# Side-chain edits to a minibinder for ACP S-malonyltransferase

A methionine on a strand of the target, ACP S-malonyltransferase from Exiguobacterium, lies at the center of this site, with side chains from several binder strands gathered around it. The binder is a 67-residue minibinder. All structures and binding effects described here are computed, and none has been measured.

Target sequence: MGKTVWMFPGQGSQTPGMGQTLITQDETRQALADLGTRIGLDLTTLMTTGTKDELKATDIAQPAIVAHSALLAQQYAAQGHTPDFVLGHSVGEYSALVAASVITPSEACLLYTSPSP

Starting binder: MKYVFLGPDDYKELKDARAIMFTPSDEIEIFRVIDARIVNIDGEDYLYLTLEDKNGNIKDYIIRIRQ

The two are predicted to dock like this:
Amino acid sequence: MGKTVWMFPGQGSQTPGMGQTLITQDETRQALADLGTRIGLDLTTLMTTGTKDELKATDIAQPAIVAHSALLAQQYAAQGHTPDFVLGHSVGEYSALVAASVITPSEACLLYTSPSP
Amino acid sequence: MKYVFLGPDDYKELKDARAIMFTPSDEIEIFRVIDARIVNIDGEDYLYLTLEDKNGNIKDYIIRIRQ
């Protein structure tokens, strides 16, 4: 019997225009806006209209990757899907934790941008 | 701390699993896991996945793992 694994991308996966389709769903658009407010970044504008250079900065790229993949996974989960395993590469580890309900999206974005001991 | 929820033998359950990748393209990508193994590179353990997309294209995916 086969299992399902959810995989979350890391640094370097960000691209201009990410999130444009994601925010056509009103619930997701509001969640992204709220998350941006909590972390002090206009994620919606940066992700959907930001230039490659604007997204290249680590303190922008990494919250954008976490926010995007976590919200996309939440949309998928809302359709009744669940994973048996979650895996993430680098910053994608925080997205995996959000998908596993261990931390919130705002915690994931803020934890990565803070220095770790 | 890394949060990869795999026990030491859990990678064996990944063969023939359905892998869902949440990419910045705003769409999920679905793969079949055709191989999963632990490889050690320079003293670090990695999970090495071989993935097949719907068109039969093969993609390798490597994740560093911890206990």
């Amino acid at each position: 019997m086969g299992k399902t694994v959810w995989m979350f991308p890391g640094q370097g996966s960000q691209t201009p225009g990410m999130g444009q389709t994601l925010i056509t769903q009103d619930e997701t658009r509001q969640a992204l806006a709220d998350l941006g407010t909590r972390i002090g970044l206009d994620l919606t504008t940066l992700m959907t209209t930001g230039t490659k250079d604007e997204l290249k900065a680590t303190d922008i790229a990494q919250p954008a990757i976490v926010a995007h993949s976590a919200l996309l996974a939440q949309q998928y989960a809302a359709q009744g899907h669940t994973p048996d395993f979650v895996l993430g590469h680098s910053v994608g580890e925080y997205s995996a934790l959000v998908a596993a309900s261990v931390i919130t999206p705002s915690e994931a974005c803020l934890l990565y941008t803070s220095p770790s001991p | 701390m890394k949060y990869v929820f795999l026990g030491p033998d859990d990678y064996k359950e990944l063969k023939d699993a359905r892998a869902i990748m949440f990419t910045p393209s705003d769409e999920i990508e679905i793969f079949r896991v055709i191989d999963a193994r632990i490889v050690n590179i320079d003293g670090e353990d990695y999970l090495y996945l071989t993935l097949e997309d719907k068109n039969g294209n093969i993609k390798d995916y490597i994740i560093r793992i911890r206990q």

In the starting model, the binder's first strand pairs with the target backbone at Lys3, Val5 and Met7. An earlier binder loop lies across target Phe85 to Leu87, and a later one reaches the helix carrying target His68 and Tyr76. Each candidate is built from the running best, initially this design, and compared with it. Edits carry forward only when a candidate takes its place.

## Ile20Met and Ile63Leu

With Ile20Met and Ile63Leu, predicted affinity is essentially unchanged. Met20, on the binder's first strand, preserves the backbone hydrogen bonds and the packing against target Trp6 and Tyr76, and adds Thr4. Leu63, on the fourth strand, stays on target Leu87 and also reaches His89. Both swaps conserve hydrophobic character, which may explain the tolerance.

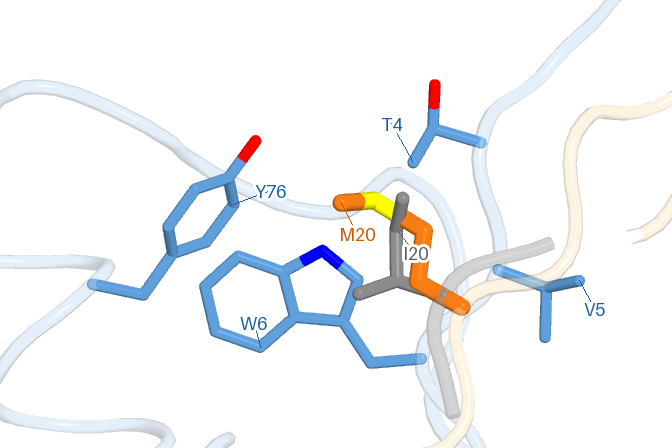
Ile20Met beside target Thr4, Val5, Trp6 and Tyr76, with the old side chain gray, the new one orange and target residues blue. Throughout, dashed lines are the polar contacts of just the one model drawn; the discussion ignores those that don't recur across predictions.

## Ala17Asp and Ile20Tyr

The pairing of Ala17Asp and Ile20Tyr is computed to be unfavorable. Binder Asp17 keeps alanine's contact with target Lys3, hydrogen-bonds to its backbone and touches Gly2. Tyr20 meets the same target residues as Met20 did. These added contacts do not explain the result, though stripping water from the aspartate or fitting the rigid ring could carry a cost.

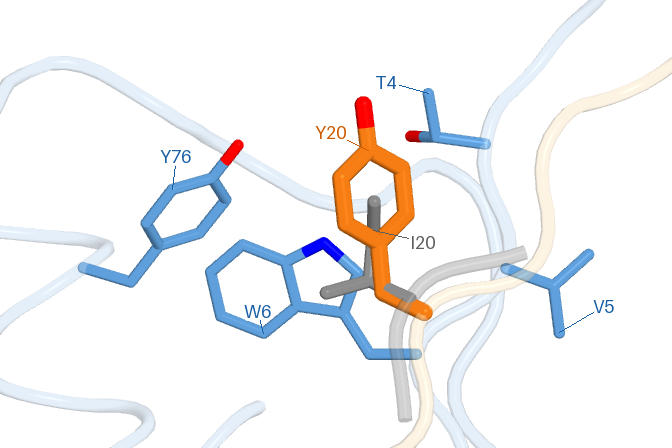
Ile20Tyr with target Thr4, Val5, Trp6 and Tyr76.

## Leu6Ile and Ala19Trp

Leu6Ile with Ala19Trp brings a large predicted loss. Binder Ile6 holds target Leu87 but lets go of Phe85. On the first strand, Ala19 only grazes target Val5 and Met7, whereas tryptophan presses on both and on Leu87. So large a ring may crowd the paired strands, although its effect cannot be separated from that of Ile6.

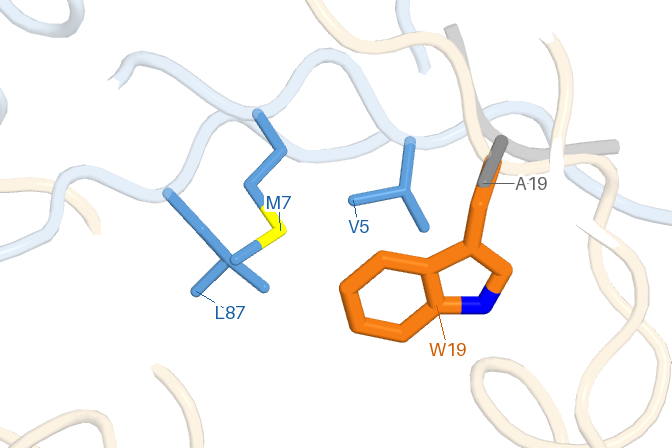
Ala19Trp among target Val5, Met7 and Leu87.

## Val4Tyr and Pro24His

Val4Tyr and Pro24His leave expected affinity about level. Replacing a valine that scarcely reaches the target, Tyr4 spreads over Asp84 to Val86 and Ala100, with a backbone hydrogen bond to Val86. In the later binder loop, His24 extends proline's contacts with target Ser13 and Met18 and hydrogen-bonds to Ser13 and His68. The broader interface yields no clear predicted benefit.

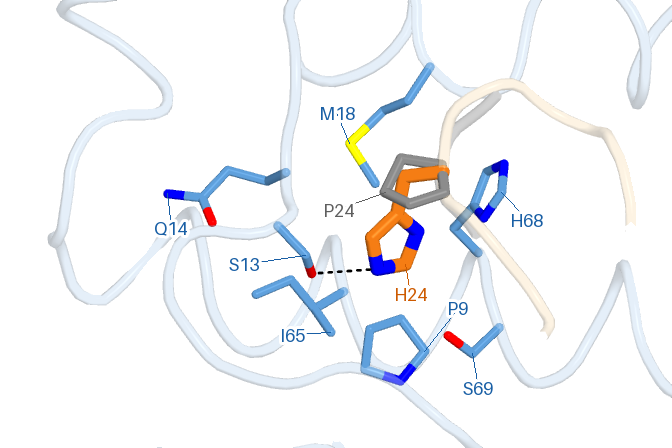
Pro24His near target Pro9, Ser13, Gln14, Met18 and His68.

## Arg18Tyr and Tyr61Phe

For Arg18Tyr plus Tyr61Phe, the prediction is neutral. Binder position 18 bonds to target Lys3 and Val5 through its backbone, which tyrosine can do as well as arginine. Phe61, on the fourth strand, remains against target Met7 and adds His89, so the missing hydroxyl appears dispensable.

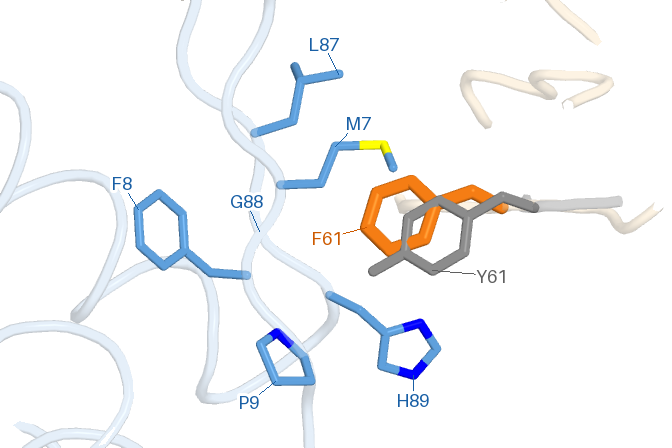
Tyr61Phe with target Met7, Leu87 and His89.

## Met21Leu and Tyr61Phe

A candidate carrying Met21Leu and Tyr61Phe is expected to bind about as well as the running best. At the end of the binder's first strand, leucine takes over methionine's contact with target Met7. Phe61 again touches Met7 and His89. Either greasy side chain at position 21 seems adequate beside the target's methionine.

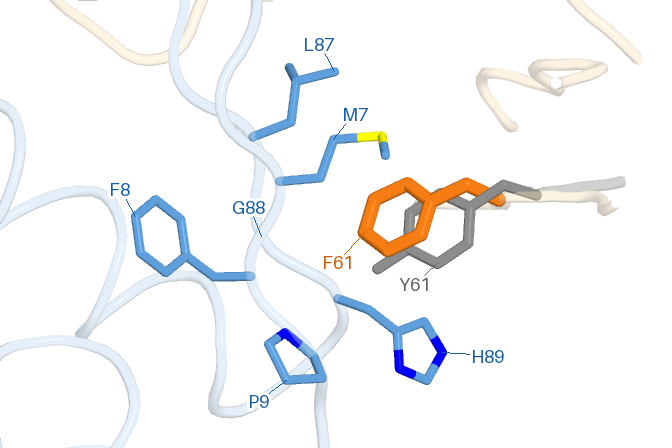
Tyr61Phe in this candidate, near target Met7, Pro9 and His89.

## Phe5Ile and Phe22Ala

Phe5Ile and Phe22Ala make little difference to predicted binding. Binder Ile5 loses target Leu97 and only brushes Val86. Ala22 gives up the ring's packing against target Trp6, Ser69, Leu72, Ala73 and Tyr76, while retaining Phe8 and the backbone bond to Met7. The contacts do not explain why shedding so much hydrophobic surface is tolerated.

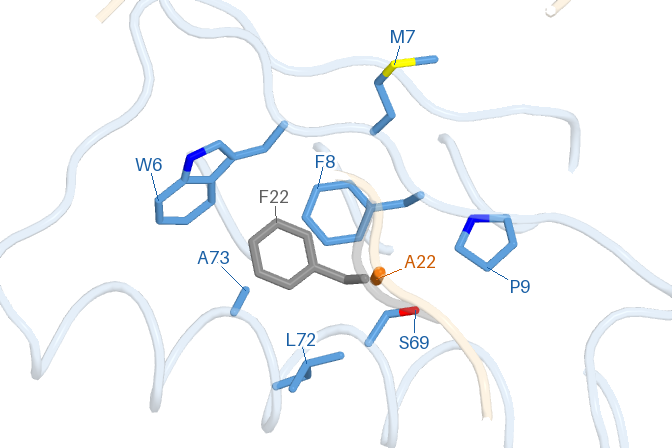
Phe22Ala amid target Trp6, Met7, Phe8, Ser69, Leu72 and Ala73.

## Phe5Met, Leu6Val and Tyr61Phe

Together, Phe5Met, Leu6Val and Tyr61Phe are computed to be neutral. Binder Met5 merely skims target Val86 and Leu87, losing Leu97, and the shorter Val6 keeps Leu87 but not Phe85. Phe61 behaves as before. Since Ile6 also loses target Phe85, this result suggests that the lost contact alone does not account for the large predicted loss in the Ala19Trp candidate.

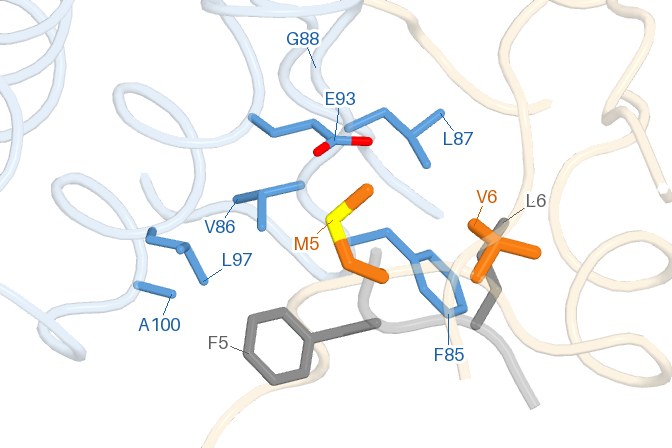
Phe5Met and Leu6Val beside target Phe85, Val86, Leu87 and Leu97.

## Pro24Lys, Leu47Lys and Tyr61Arg

Introducing Pro24Lys, Leu47Lys and Tyr61Arg is expected to reduce affinity. Binder Lys24 keeps target Ser13 and trades Met18 for Thr15. Lys47, on the third strand, still lies against target Leu87, while Arg61 leaves Met7 and finds no stable partner. Placing charges beside nonpolar surface is a plausible cause, though no single edit can be blamed.

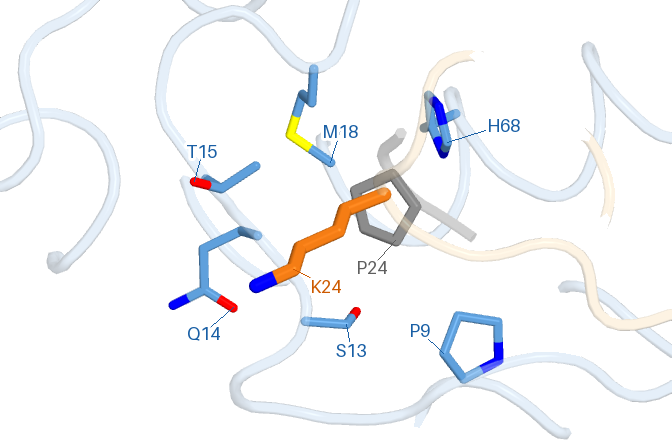
Pro24Lys near target Ser13, Thr15 and Met18.

## Val4Pro and Phe5Met

Val4Pro with Phe5Met gives a predicted gain. Binder Pro4 rests on target Asp84 and forms a backbone hydrogen bond with Val86, as does binder Leu6. Met5 retains phenylalanine's contacts with target Val86 and Leu97 and adds Ala96 and Ala100. Nearby, binder Tyr3 settles against target Trp6 and Thr82.

Met5 makes only glancing contact in the earlier candidate with Val4 and Val6, so context seems to matter. Proline may stiffen the loop in a shape that seats the methionine. Both edits carry forward in the new running best.

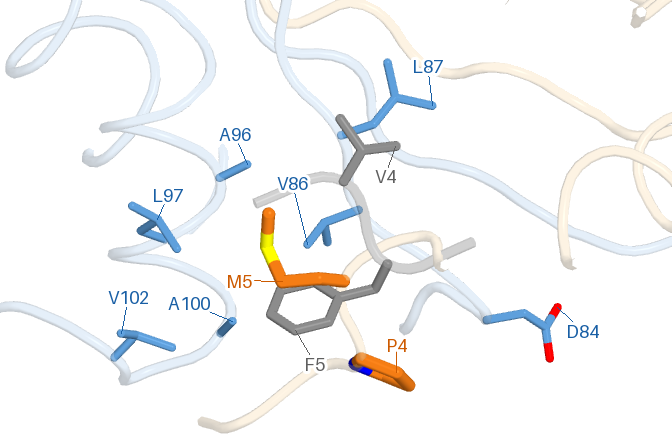
Val4Pro and Phe5Met with target Asp84, Val86, Ala96, Leu97 and Ala100.

## Asp10Asn, Pro24Ile and Glu27Ile

The candidate with Asp10Asn, Pro24Ile and Glu27Ile is expected to be a weaker binder. Asn10 stays on target Phe85. Ile24 drops target Gln14 but reaches Pro9, Ile65 and His68, and Ile27 lacks even glutamate's faint contact with Leu72. Elsewhere, binder Leu6 loses its backbone bond to target Val86 and Tyr3 leaves Trp6, which may outweigh the added packing.

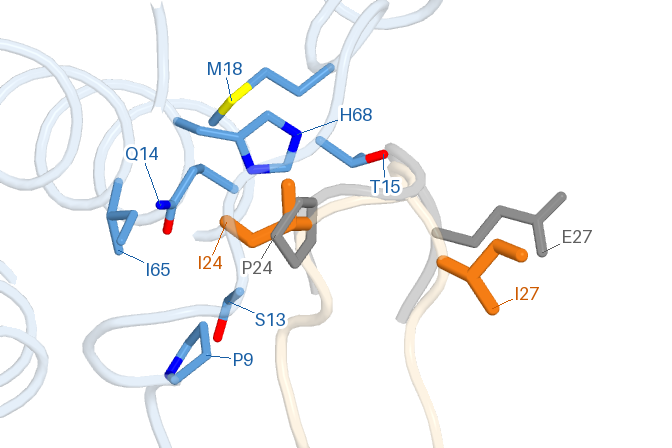
Pro24Ile and Glu27Ile, with target Pro9, Ser13, Met18, Ile65 and His68.

## Arg18Lys and Ile62Met

Arg18Lys and Ile62Met produce no appreciable predicted change. Binder Lys18 conserves both the positive charge and the backbone pairing with target Lys3 and Val5. Position 62, on the fourth strand, hardly reaches target His89 with either side chain, so it probably contributes little directly.

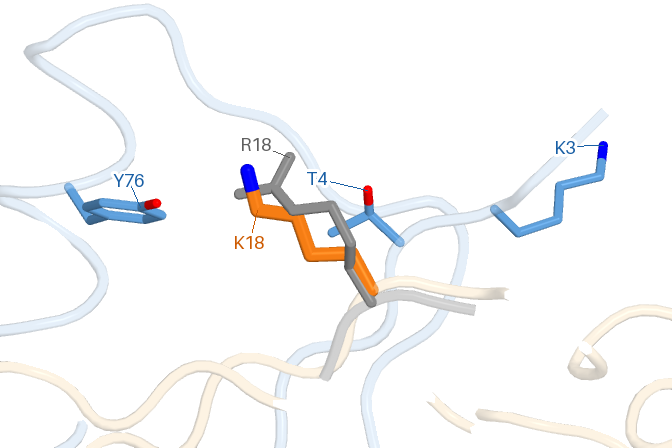
Arg18Lys near target Lys3, Thr4 and Tyr76.

## Arg18Ile, Met21Tyr and Pro24Tyr

Combining Arg18Ile, Met21Tyr and Pro24Tyr is computed to be unfavorable. Binder Ile18 maintains the strand pairing, and Tyr21 keeps target Met7 and Pro9 but loses Phe8. Tyr24 exchanges target Met18 for Pro9 and Ile65, with hydrogen bonds to Gly10 and His68. Once more, extra contacts at position 24 come without a predicted gain, and the cause of the decline is unclear.

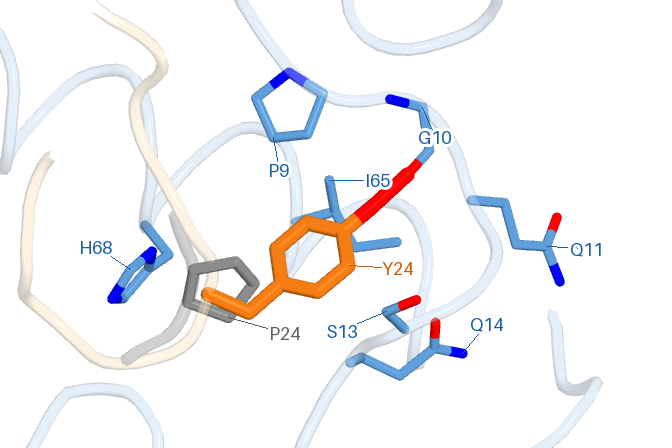
Pro24Tyr among target Pro9, Gly10, Ser13, Gln14, Ile65 and His68.

## Ala17Leu, Arg18Lys and Ile62Val

Ala17Leu, Arg18Lys and Ile62Val result in a predicted loss. Binder Leu17 adds target Phe85 to the Lys3 contact, while binder Glu13 loses its packing on Lys3. Lys18 keeps its backbone bonds, and Val62 remains marginal at target His89. Both candidates that enlarge Ala17 are predicted to be weaker, hinting at limited room, though each includes other edits.

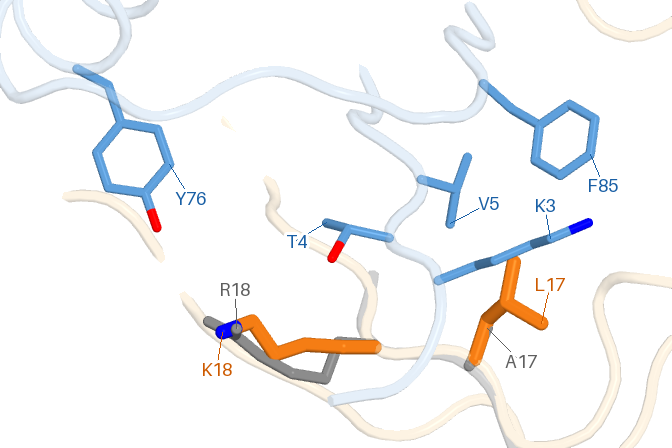
Ala17Leu and Arg18Lys beside target Lys3, Val5 and Phe85.

## Pro4Leu, Asp26Arg and Ile28Val

Pro4Leu, Asp26Arg and Ile28Val are together expected to reduce affinity. Binder Leu4 shifts to target Leu87, losing Asp84 and the backbone bond to Val86. Asp26 hydrogen-bonds to target His68 and the backbone from Gly19 to Leu22, but Arg26 only touches Thr21. Arginine cannot replace a carboxylate as an acceptor for backbone amides. Val28 stays on target Tyr76, leaving the other two edits as likelier causes.

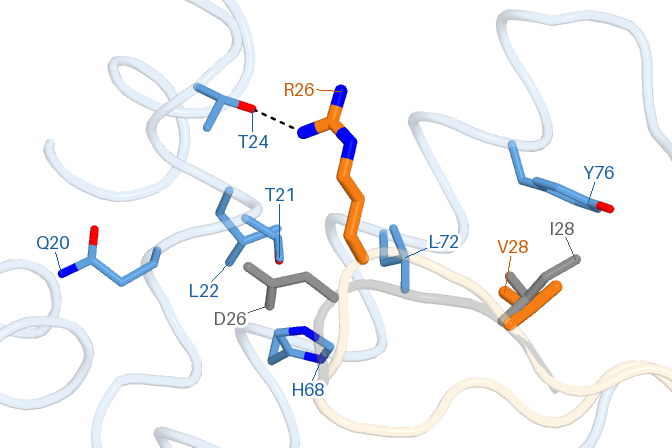
Asp26Arg and Ile28Val with target Gln20, Thr21, Leu22, His68 and Tyr76.

## Leu14Lys and Leu51Tyr

With Leu14Lys and Leu51Tyr, the design is expected to be a much weaker binder. In the running best, loop residue Leu14 lies against target Val5, and third-strand Leu51 against Met7. The variant cannot be placed reliably on the target, so its contacts are unknown. A buried charge or an oversized ring could disturb the interface or the binder's own fold.

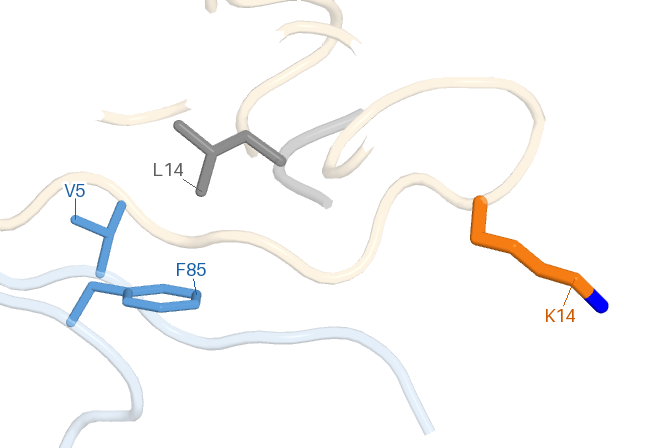
Leu14Lys laid onto the earlier design's pose, beside target Val5 and Phe85.

## Met1Pro, Leu14Ile and Arg66Ser

Met1Pro, Leu14Ile and Arg66Ser are expected to enhance affinity. Binder Pro1 sits on target Val102, replacing methionine's contacts with Ala99 and Ser101, and neighboring Lys2 now packs against Ala100. Ile14 keeps target Val5 and adds Phe85. Ser66 surrenders arginine's salt bridge to target Glu93. Better nonpolar fit may compensate, but no edit is tested alone. All three carry forward in the new running best.

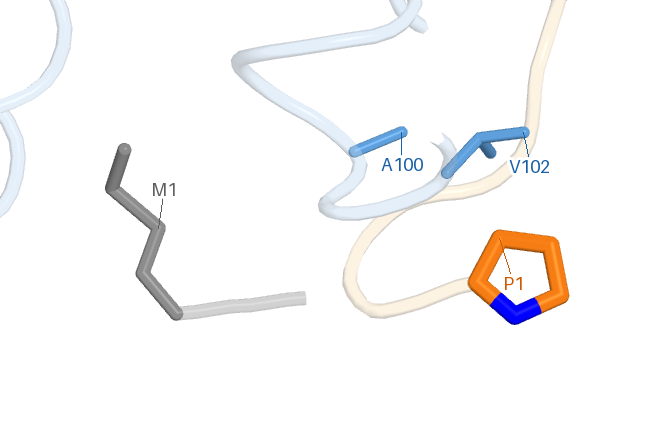
Met1Pro with target Ala100 and Val102, the old binder laid onto the new pose.

## The resulting design

The best design overall carries Met1Pro, Val4Pro, Phe5Met, Leu14Ile and Arg66Ser. It is predicted to bind far more strongly than the start, and its interface is modelled with confidence.

Final binder: PKYPMLGPDDYKEIKDARAIMFTPSDEIEIFRVIDARIVNIDGEDYLYLTLEDKNGNIKDYIIRISQ

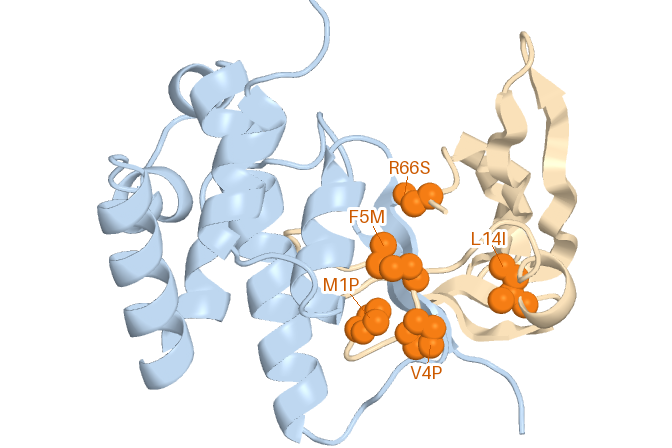
The whole complex, with the target pale blue, the binder pale orange and side chains that differ from the start as orange spheres.

## What this target wants from a binder

The predictions favor backbone pairing along two target strands: binder positions 18, 20 and 22 against Lys3, Val5 and Met7, and positions 4 and 6 against Val86. They also favor prolines at binder positions 1 and 4, with Met5 lying on target Val86, Ala96 and Leu97, although these edits are only tested in combinations.

Around the paired strands, the preferred binder side chains are nonpolar: isoleucine at 14 against target Val5 and Phe85, leucine at 47 against Leu87, and methionine at 21 with leucines at 49 and 51 around Met7. Position 61 accepts tyrosine or phenylalanine, and position 18 tolerates arginine, lysine or tyrosine. Alanine is the safest choice at 17 and 19, and no replacement for Pro24 comes with a predicted gain.

Within the limits of combined edits, the predictions argue against positive charges at binder positions 14, 26, 47 and 61, and against bulky rings at 19 and 51. Contacts alone are a poor guide. Binder Phe22 can be trimmed in a neutral candidate, the Arg66 salt bridge disappears in a favorable one, and the Asp26 hydrogen bonds are absent from the final model.